# Reading a minibinder's interface with an NlpC/P60 family protein

The surface this binder covers is made largely of loops. One presents a tryptophan beside a tyrosine, another offers threonine and serine hydroxyls, and nearby strands add histidines, an asparagine and a lysine. The target is an NlpC/P60 family protein from Nocardiaceae, and the 93-residue minibinder meets it with helices 3 and 4 and the loops at both ends of its chain.

Target sequence: MPSTHGAQALAAAESKIGSPYVWGATGPNAFDCSGLVQWAYKQAGISVPRTTYDQVNGGSPVDKGSLQPGDLVLFDGANHVGLYAGNGTVVHAPTSGQPVKQAPLDSMPFYAARRY

Starting binder: DNKIKFTKKERKRLLSFLNMLLRAGVISKKTYKKYKKIIKKGTDDEVFKVVNEMQKALAKSYIKAKGGDSEEVAHGARKLMNKYMKMIFPQRQ

The two are predicted to dock like this:
Amino acid sequence: MPSTHGAQALAAAESKIGSPYVWGATGPNAFDCSGLVQWAYKQAGISVPRTTYDQVNGGSPVDKGSLQPGDLVLFDGANHVGLYAGNGTVVHAPTSGQPVKQAPLDSMPFYAARRY
Amino acid sequence: DNKIKFTKKERKRLLSFLNMLLRAGVISKKTYKKYKKIIKKGTDDEVFKVVNEMQKALAKSYIKAKGGDSEEVAHGARKLMNKYMKMIFPQRQ
């Protein structure tokens, strides 16, 4: 069963598609990659750490083939993070100059996945 | 919104990054002088804003140099940005 708070976190992150990327931001009006994840889970009542390097160590490990909506997906050796949105997509704050958006899961090098 | 406090060491590294942006033609001399003053003497909120303006300028310059806005170009811009941010803020990744 996918977690109810994972689905809630994903919905919160999706509500922020279009929001600007701002390094160091944790919402509600702008986000960096790990800040979006942290903010989204806060809306579901779940504390998630601030940085990707701490996020990759929390929750429970998830195999790529077992991803569920709301799972954290870490890319580039935990240098980047997004939330799995189903259908081979993630929602993330990608980088400076680009808004929060969906992107293909396989457009970025998979490193690890975590379920909070 | 901004909860980041910038140490003296981080401000010195930001000045080095600013010098690189000027040398590479990413920012004008006018912009360089403005940002230098803020990085040296500004509030944490002002520095936070300048850090993000510098990142935008670098990303825009990278995208322009590559001649497109493909997923490959976006990934390259992110990797370049992560490189510099790690150098400036090694403990904030």

All structures and binding outcomes here are computed predictions rather than measurements. Mutations are always in the binder, and each mutant is built from and compared with the current lead, initially the starting binder.

## Polar positions in a loop and helix 4

What does T43D do in the loop before helix 3?

Prediction: The mutant scores level with the current lead and is not kept. Neither threonine nor aspartate makes a lasting contact with the target, so the added charge probably has little to act on.

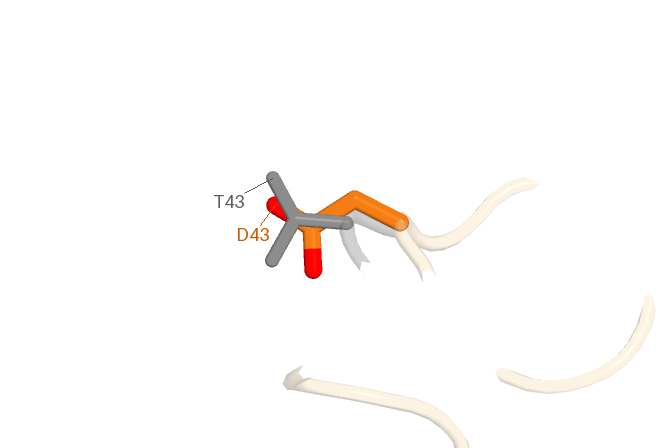
T43D, with the old side chain gray and the new one orange; target residues, blue in close-ups, are too distant to appear here. Only one of the repeated predictions is pictured each time, with dashes for its possible hydrogen bonds; some don't hold up in repeat predictions, and the text doesn't count them.

How does K86R, in helix 4, compare?

Prediction: The calculation has no real preference, and lysine stays. Both long, positive side chains hydrogen-bond to the target's Asn79. Binder Glu71 also gains contact with target Ser107, without evident benefit.

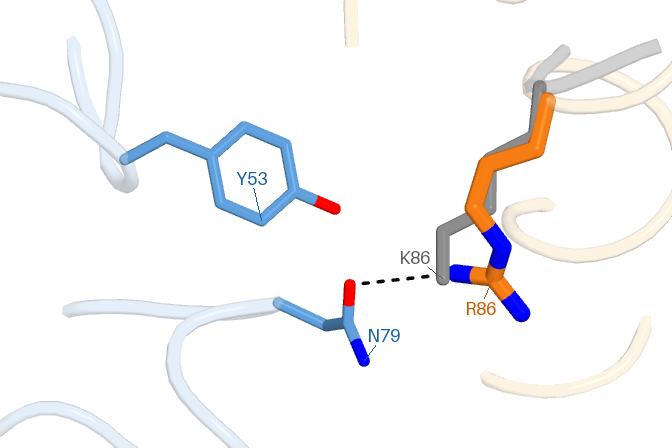
K86R beside target Tyr53 and Asn79.

## Around the target's Trp23

What follows from N52L + E71W, in helices 3 and 4?

Prediction: The pair is strongly disfavored by the calculation. In the current lead, Asn52 lies against target Trp23 and hydrogen-bonds to its backbone, while Glu71 forms a salt bridge with target Lys101. The replacements cannot reproduce these polar links, but the mutant cannot be placed reliably on the target, and either change could be responsible.

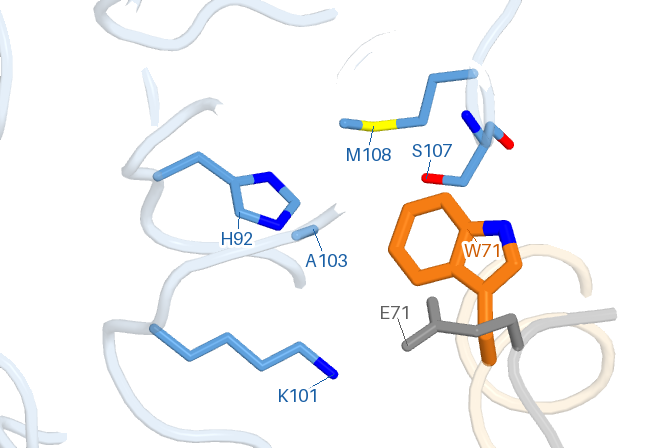
E71W, overlaid on the earlier design's pose, near target His92, Lys101 and Ser107.

What is the effect of F6M in the N-terminal loop?

Prediction: The modelled interface deteriorates. Binder Phe6 rests against target Trp23, whereas methionine holds no steady contact. A flexible chain may fill this space less well than a rigid ring.

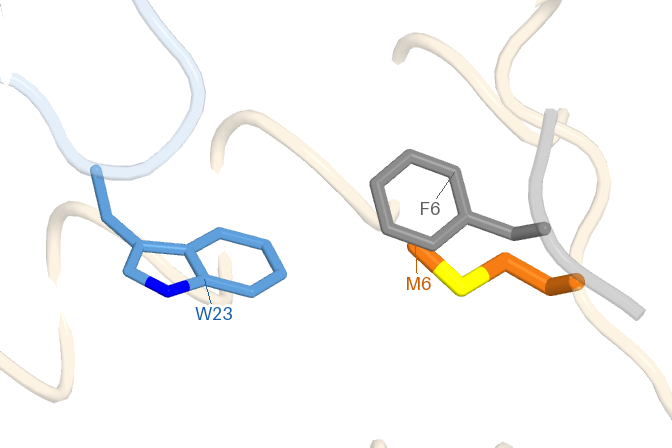
F6M next to target Trp23.

How does I4N + N52M fare, spanning that loop and helix 3?

Prediction: It scores far below the current lead, with no dependable binding pose. Binder Ile4 and Asn52 both touch target Trp23 before the change. One mutation makes a nonpolar contact polar and the other removes a hydrogen-bonding amide; their effects cannot be separated.

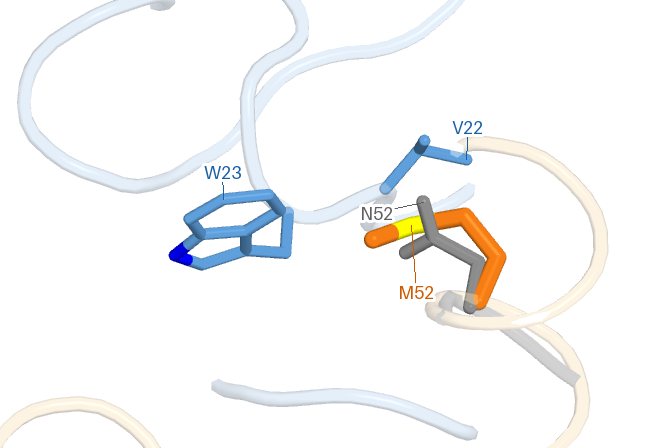
N52M, overlaid on the earlier design's pose, with target Val22 and Trp23.

What happens with F48H + N52F, a turn apart on helix 3?

Prediction: The combination is computed to be highly unfavorable, and its placement is uncertain. Binder Phe48, which covers target Val22, Trp23 and Gly24, becomes more polar, while Asn52 gives way to a bulky ring. All three mutants lacking Asn52 fare badly, which suggests its hydrogen bond matters, though each carries a second mutation.

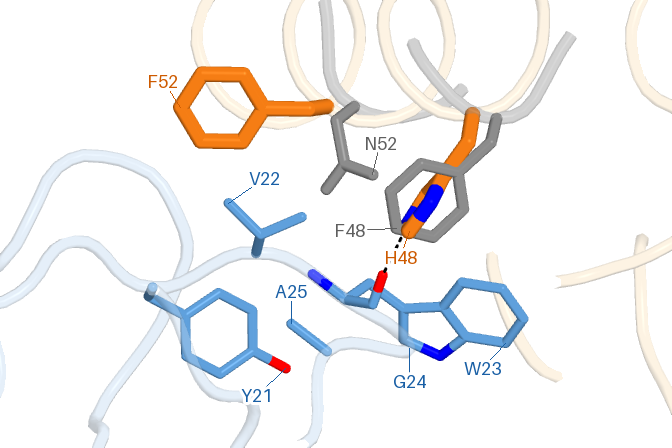
F48H + N52F along the target stretch from Tyr21 to Ala25.

And F48N by itself?

Prediction: The modelled interface deteriorates sharply, leaving no trustworthy pose. This isolates binder position 48. A small polar amide is probably a poor cover for the nonpolar surface of target Val22 and Trp23.

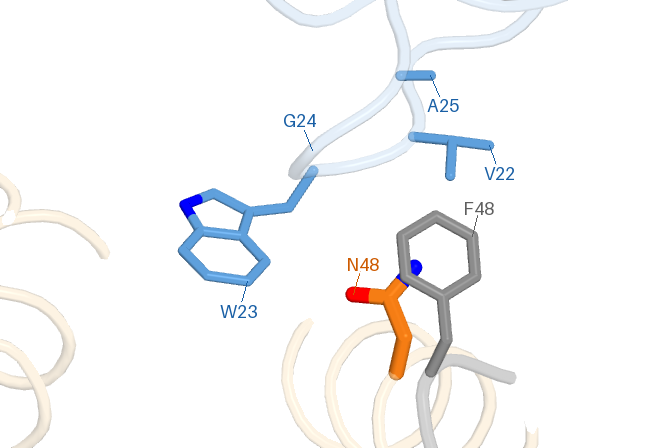
F48N facing target Val22, Trp23, Gly24 and Ala25.

What does Q55N + K56R do farther along helix 3?

Prediction: It scores above the starting binder and becomes the current lead. The local contacts do not explain why. Binder Gln55 lay against target Trp23 and the Lys56 backbone hydrogen-bonded to target Ser96, yet their replacements only graze these residues. Elsewhere, binder Met81 gains contact with target Tyr21 and binder Lys86 bonds to target Tyr53, while Phe6 loses its contact with the target tryptophan. A small shift of the whole binder may be involved.

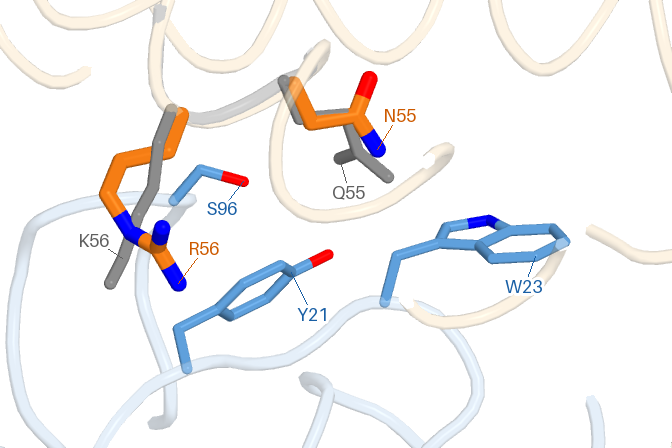
Q55N + K56R with target Tyr21, Trp23 and Ser96.

## The face of helix 4 and its neighbors

How does M81H + F89L, in helix 4 and the C-terminal loop, compare?

Prediction: The modelled interface is about as good as before, so the current lead stands. Binder His81 keeps methionine's contact with target Tyr21, adds a hydrogen bond to it and reaches target Trp23. Leucine at 89 meets that tryptophan as phenylalanine did. Binder Phe6 and Arg78 gain packing, but Lys86 loses its bond to target Tyr53, so the changes may offset each other.

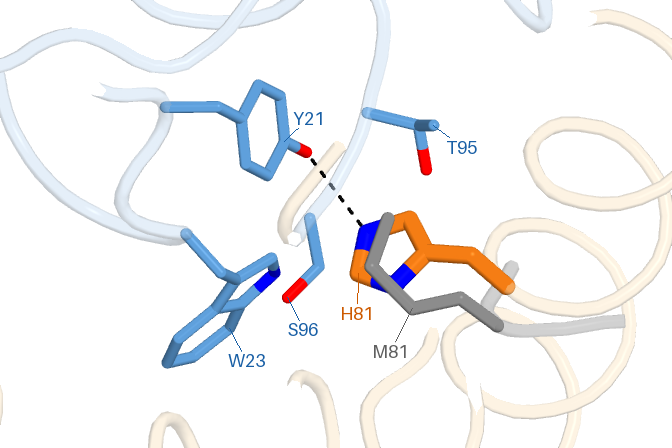
M81H among target Tyr21, Trp23, Thr95 and Ser96.

What comes of H75K + K86F, both in helix 4?

Prediction: The calculation disfavors this mutant. Binder His75 rested on target Pro109, while lysine only brushes target Ser107. Phenylalanine at 86 lies against target Tyr53 but cannot make lysine's hydrogen bonds to it and to Asn79. Either loss could matter, and a restored bond from the binder's Arg56 backbone to target Ser96 does not make up the difference.

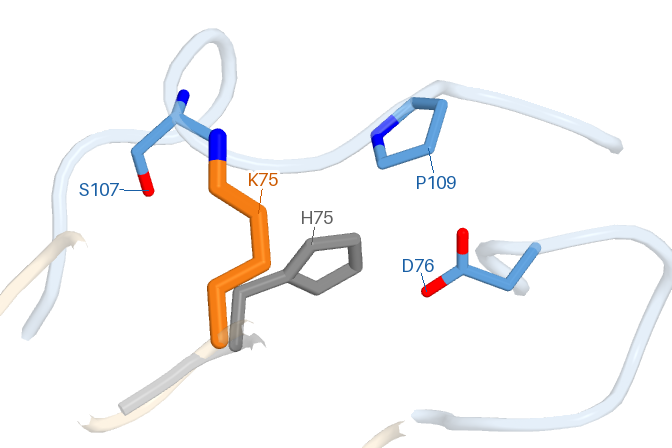
H75K near target Asp76, Ser107 and Pro109.

What about M81E + Q93L, in helix 4 and at the C-terminus?

Prediction: The modelled interface improves greatly, and both mutations are carried forward. Where methionine simply touched target Tyr21, binder Glu81 hydrogen-bonds to target Tyr21, Thr95 and Ser96, and to the Ser96 backbone. A carboxylate suits such a cluster of hydroxyl and amide donors. Binder residue 93 trades contact with target Tyr53 for a glancing approach to Thr51. The new network is the likelier explanation, although the mutations arrive together.

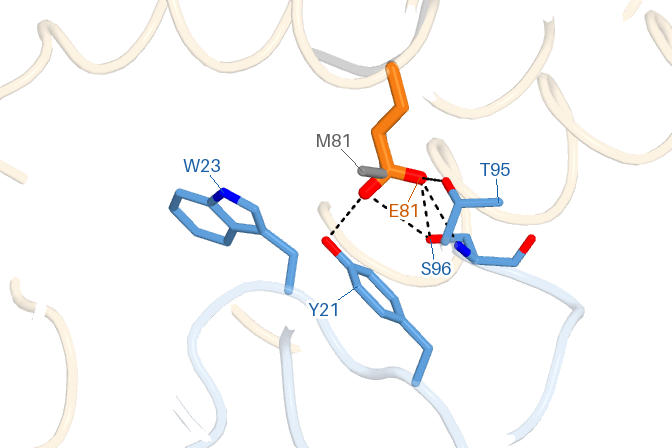
M81E with target Tyr21, Trp23, Thr95 and Ser96.

How does D1Q + F48L fare, at the N-terminus and in helix 3?

Prediction: It scores about even with the current lead and is set aside. Binder residue 1 has no stable contact in either form. Leu48 still meets target Trp23, though it gives up Val22 and Gly24, and binder Val51 slips off the tryptophan. Set beside F48N, this suggests that position 48 needs nonpolar bulk more than aromaticity.

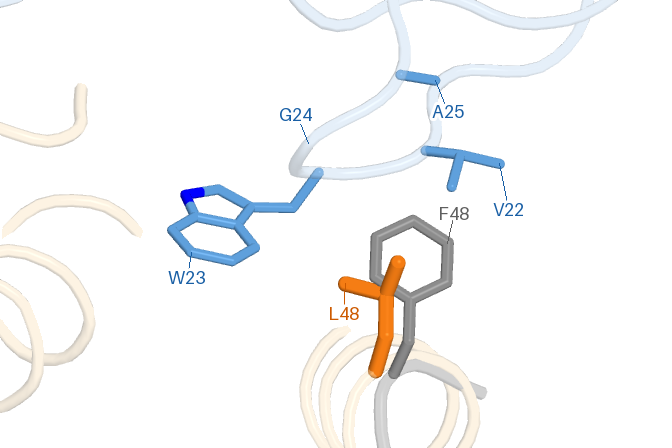
F48L facing target Val22, Trp23, Gly24 and Ala25.

What is the effect of E81M + K86R in helix 4?

Prediction: This mutant is computed to be strongly unfavorable. Binder Met81 reduces the hydrogen-bond network to simple packing against target Tyr21. Binder Arg86 keeps the bond to target Asn79 but only leans on Tyr53, and binder Arg78 swaps a salt bridge with target Asp76 for a bond to the target's Pro94 backbone. Since K86R alone was neutral in the starting binder, losing glutamate is the probable cause.

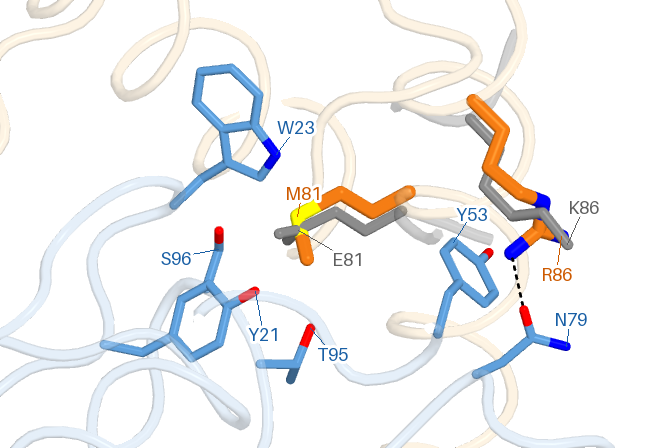
E81M + K86R with target Tyr21, Tyr53, Asn79, Thr95 and Ser96.

What does E81R + Q91S do, in helix 4 and the C-terminal loop?

Prediction: It scores far below the current lead. Binder Arg81 still bonds to target Tyr21 and Thr95, but no longer to Ser96. Arginine is a long, positive donor, and this site appears to prefer a negative acceptor. Binder residue 91 also loses a faint contact with target Thr51, and the Arg78 salt bridge goes, so the cause is not isolated.

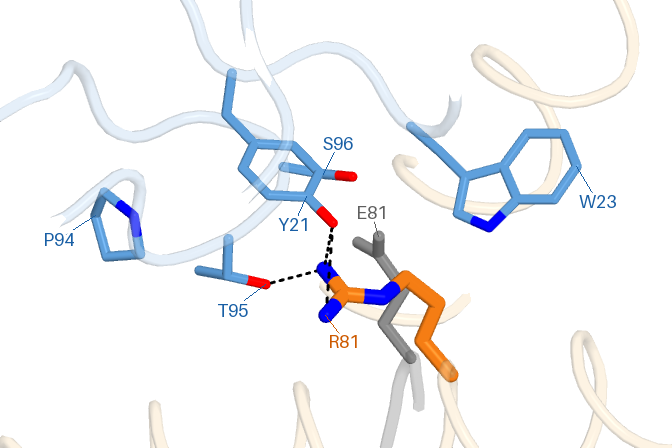
E81R among target Tyr21, Trp23, Pro94, Thr95 and Ser96.

## The target's Pro94 to Gln98 loop and the rim

What follows from I4H + A59N, in the N-terminal loop and helix 3?

Prediction: The modelled interface deteriorates. Binder Ala59 scarcely reached target Ser96, whereas asparagine bonds to its backbone and to target Thr95. However, binder Ile4 covered target Trp23 and Gly24, and histidine only skims the tryptophan. The binder's Arg78 salt bridge is lost too. New hydrogen bonds may not repay lost packing and the cost of stripping water from an amide.

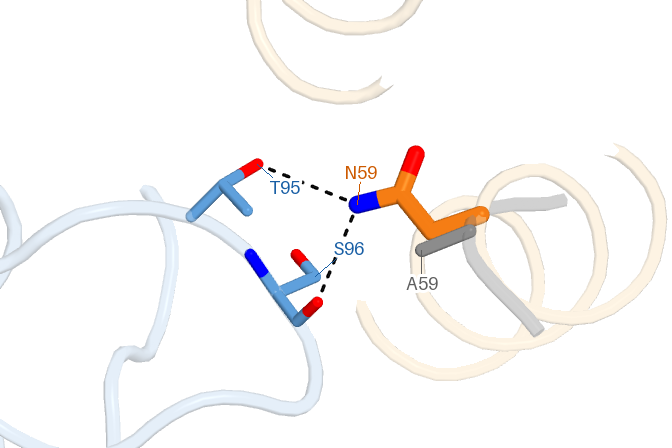
A59N beside target Thr95 and Ser96.

How does A74I, in helix 4, compare?

Prediction: It is favored by the calculation and becomes the current lead. Alanine hardly reached target Thr95 and Gln98, while the larger isoleucine settles against Gln98, plausibly filling a gap. Binder Ala59 now meets target Ser96, and binder Arg78 bonds to the target's Pro94 backbone. Its salt bridge with target Asp76 disappears here as well, so that link seems dispensable.

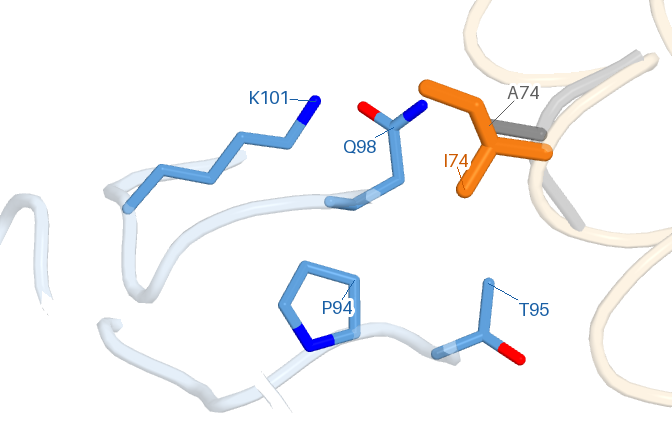
A74I near target Pro94, Thr95, Gln98 and Lys101.

What happens with K86R + L93Q, toward the binder's C-terminal end?

Prediction: The pair is computed to be neutral and is not retained. Binder Arg86 bonds to target Asn79 without lysine's additional bond to Tyr53. Glutamine and leucine at 93 both lie against that tyrosine, which supports the inference that Glu81 drove the gain from M81E + Q93L.

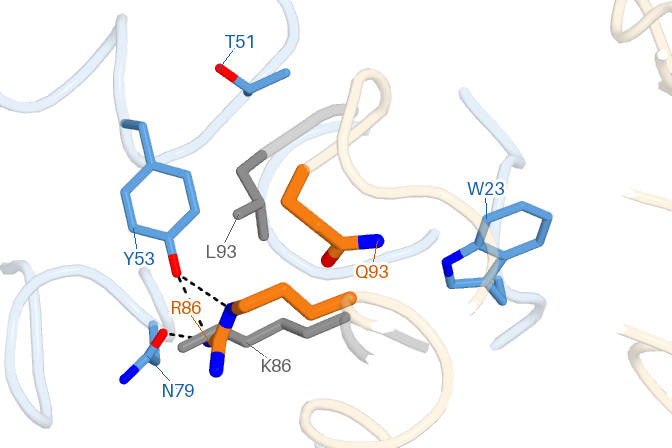
K86R + L93Q with target Trp23, Thr51, Tyr53 and Asn79.

What does H75W + R78M do in helix 4?

Prediction: The mutant scores on a par with the current lead, which stays. Binder Trp75 keeps histidine's contacts with target Asp76 and Pro109 and adds Met108. Binder Met78 lacks arginine's hydrogen bond but lies against target His80, His92, Pro94 and Thr95. Added packing may balance this loss and that of the bond from binder Lys86 to target Tyr53.

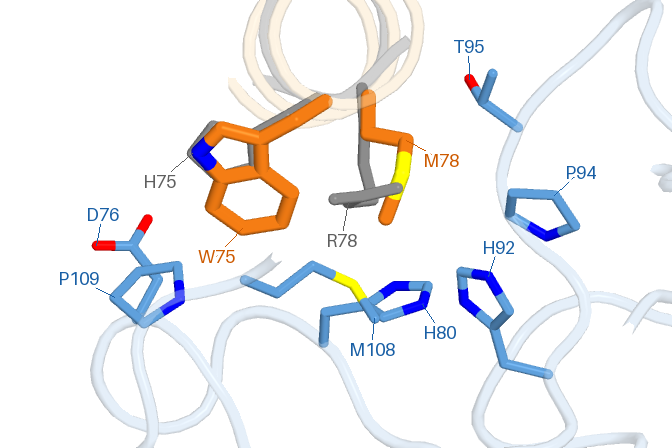
H75W + R78M with target Asp76, His80, His92, Pro94, Thr95, Met108 and Pro109.

## The whole interface

The best design carries Q55N + K56R + A74I + M81E + Q93L. It scores far above the starting binder, and its interface is predicted with confidence.

Final binder: DNKIKFTKKERKRLLSFLNMLLRAGVISKKTYKKYKKIIKKGTDDEVFKVVNEMNRALAKSYIKAKGGDSEEVIHGARKLENKYMKMIFPQRL

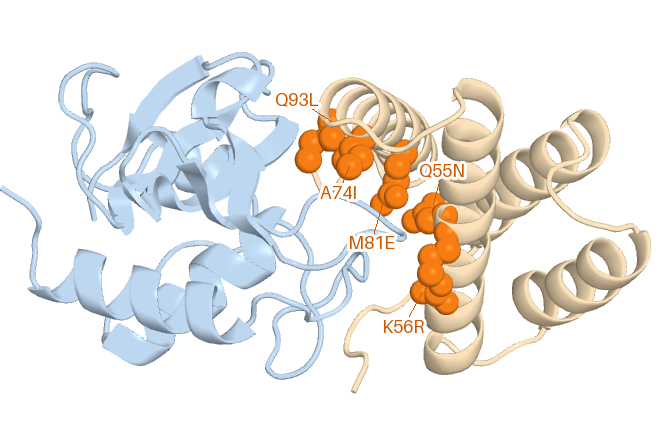
The final complex, with the target pale blue, the binder pale orange and side chains that differ from the start as orange spheres.

The predictions favor a largely nonpolar enclosure for target Trp23, built from binder Ile4, Phe6, Phe48, Val51, Met85 and Phe89, with Asn52 bonding to the tryptophan's backbone. Leucine appears acceptable at 48 and 89. They also favor glutamate at binder position 81, facing target Thr95 and Ser96, isoleucine at 74 against target Gln98, and lysine or arginine at 86 for target Asn79. Binder positions 75 and 78 tolerate a pair of large nonpolar side chains.

The calculations argue against a small polar residue at binder position 48 and methionine at 6. On the less direct evidence of paired mutations, they also discourage hydrophobic replacements for Asn52, polar residues at 4, methionine or arginine in place of Glu81, and lysine at 75 combined with phenylalanine at 86.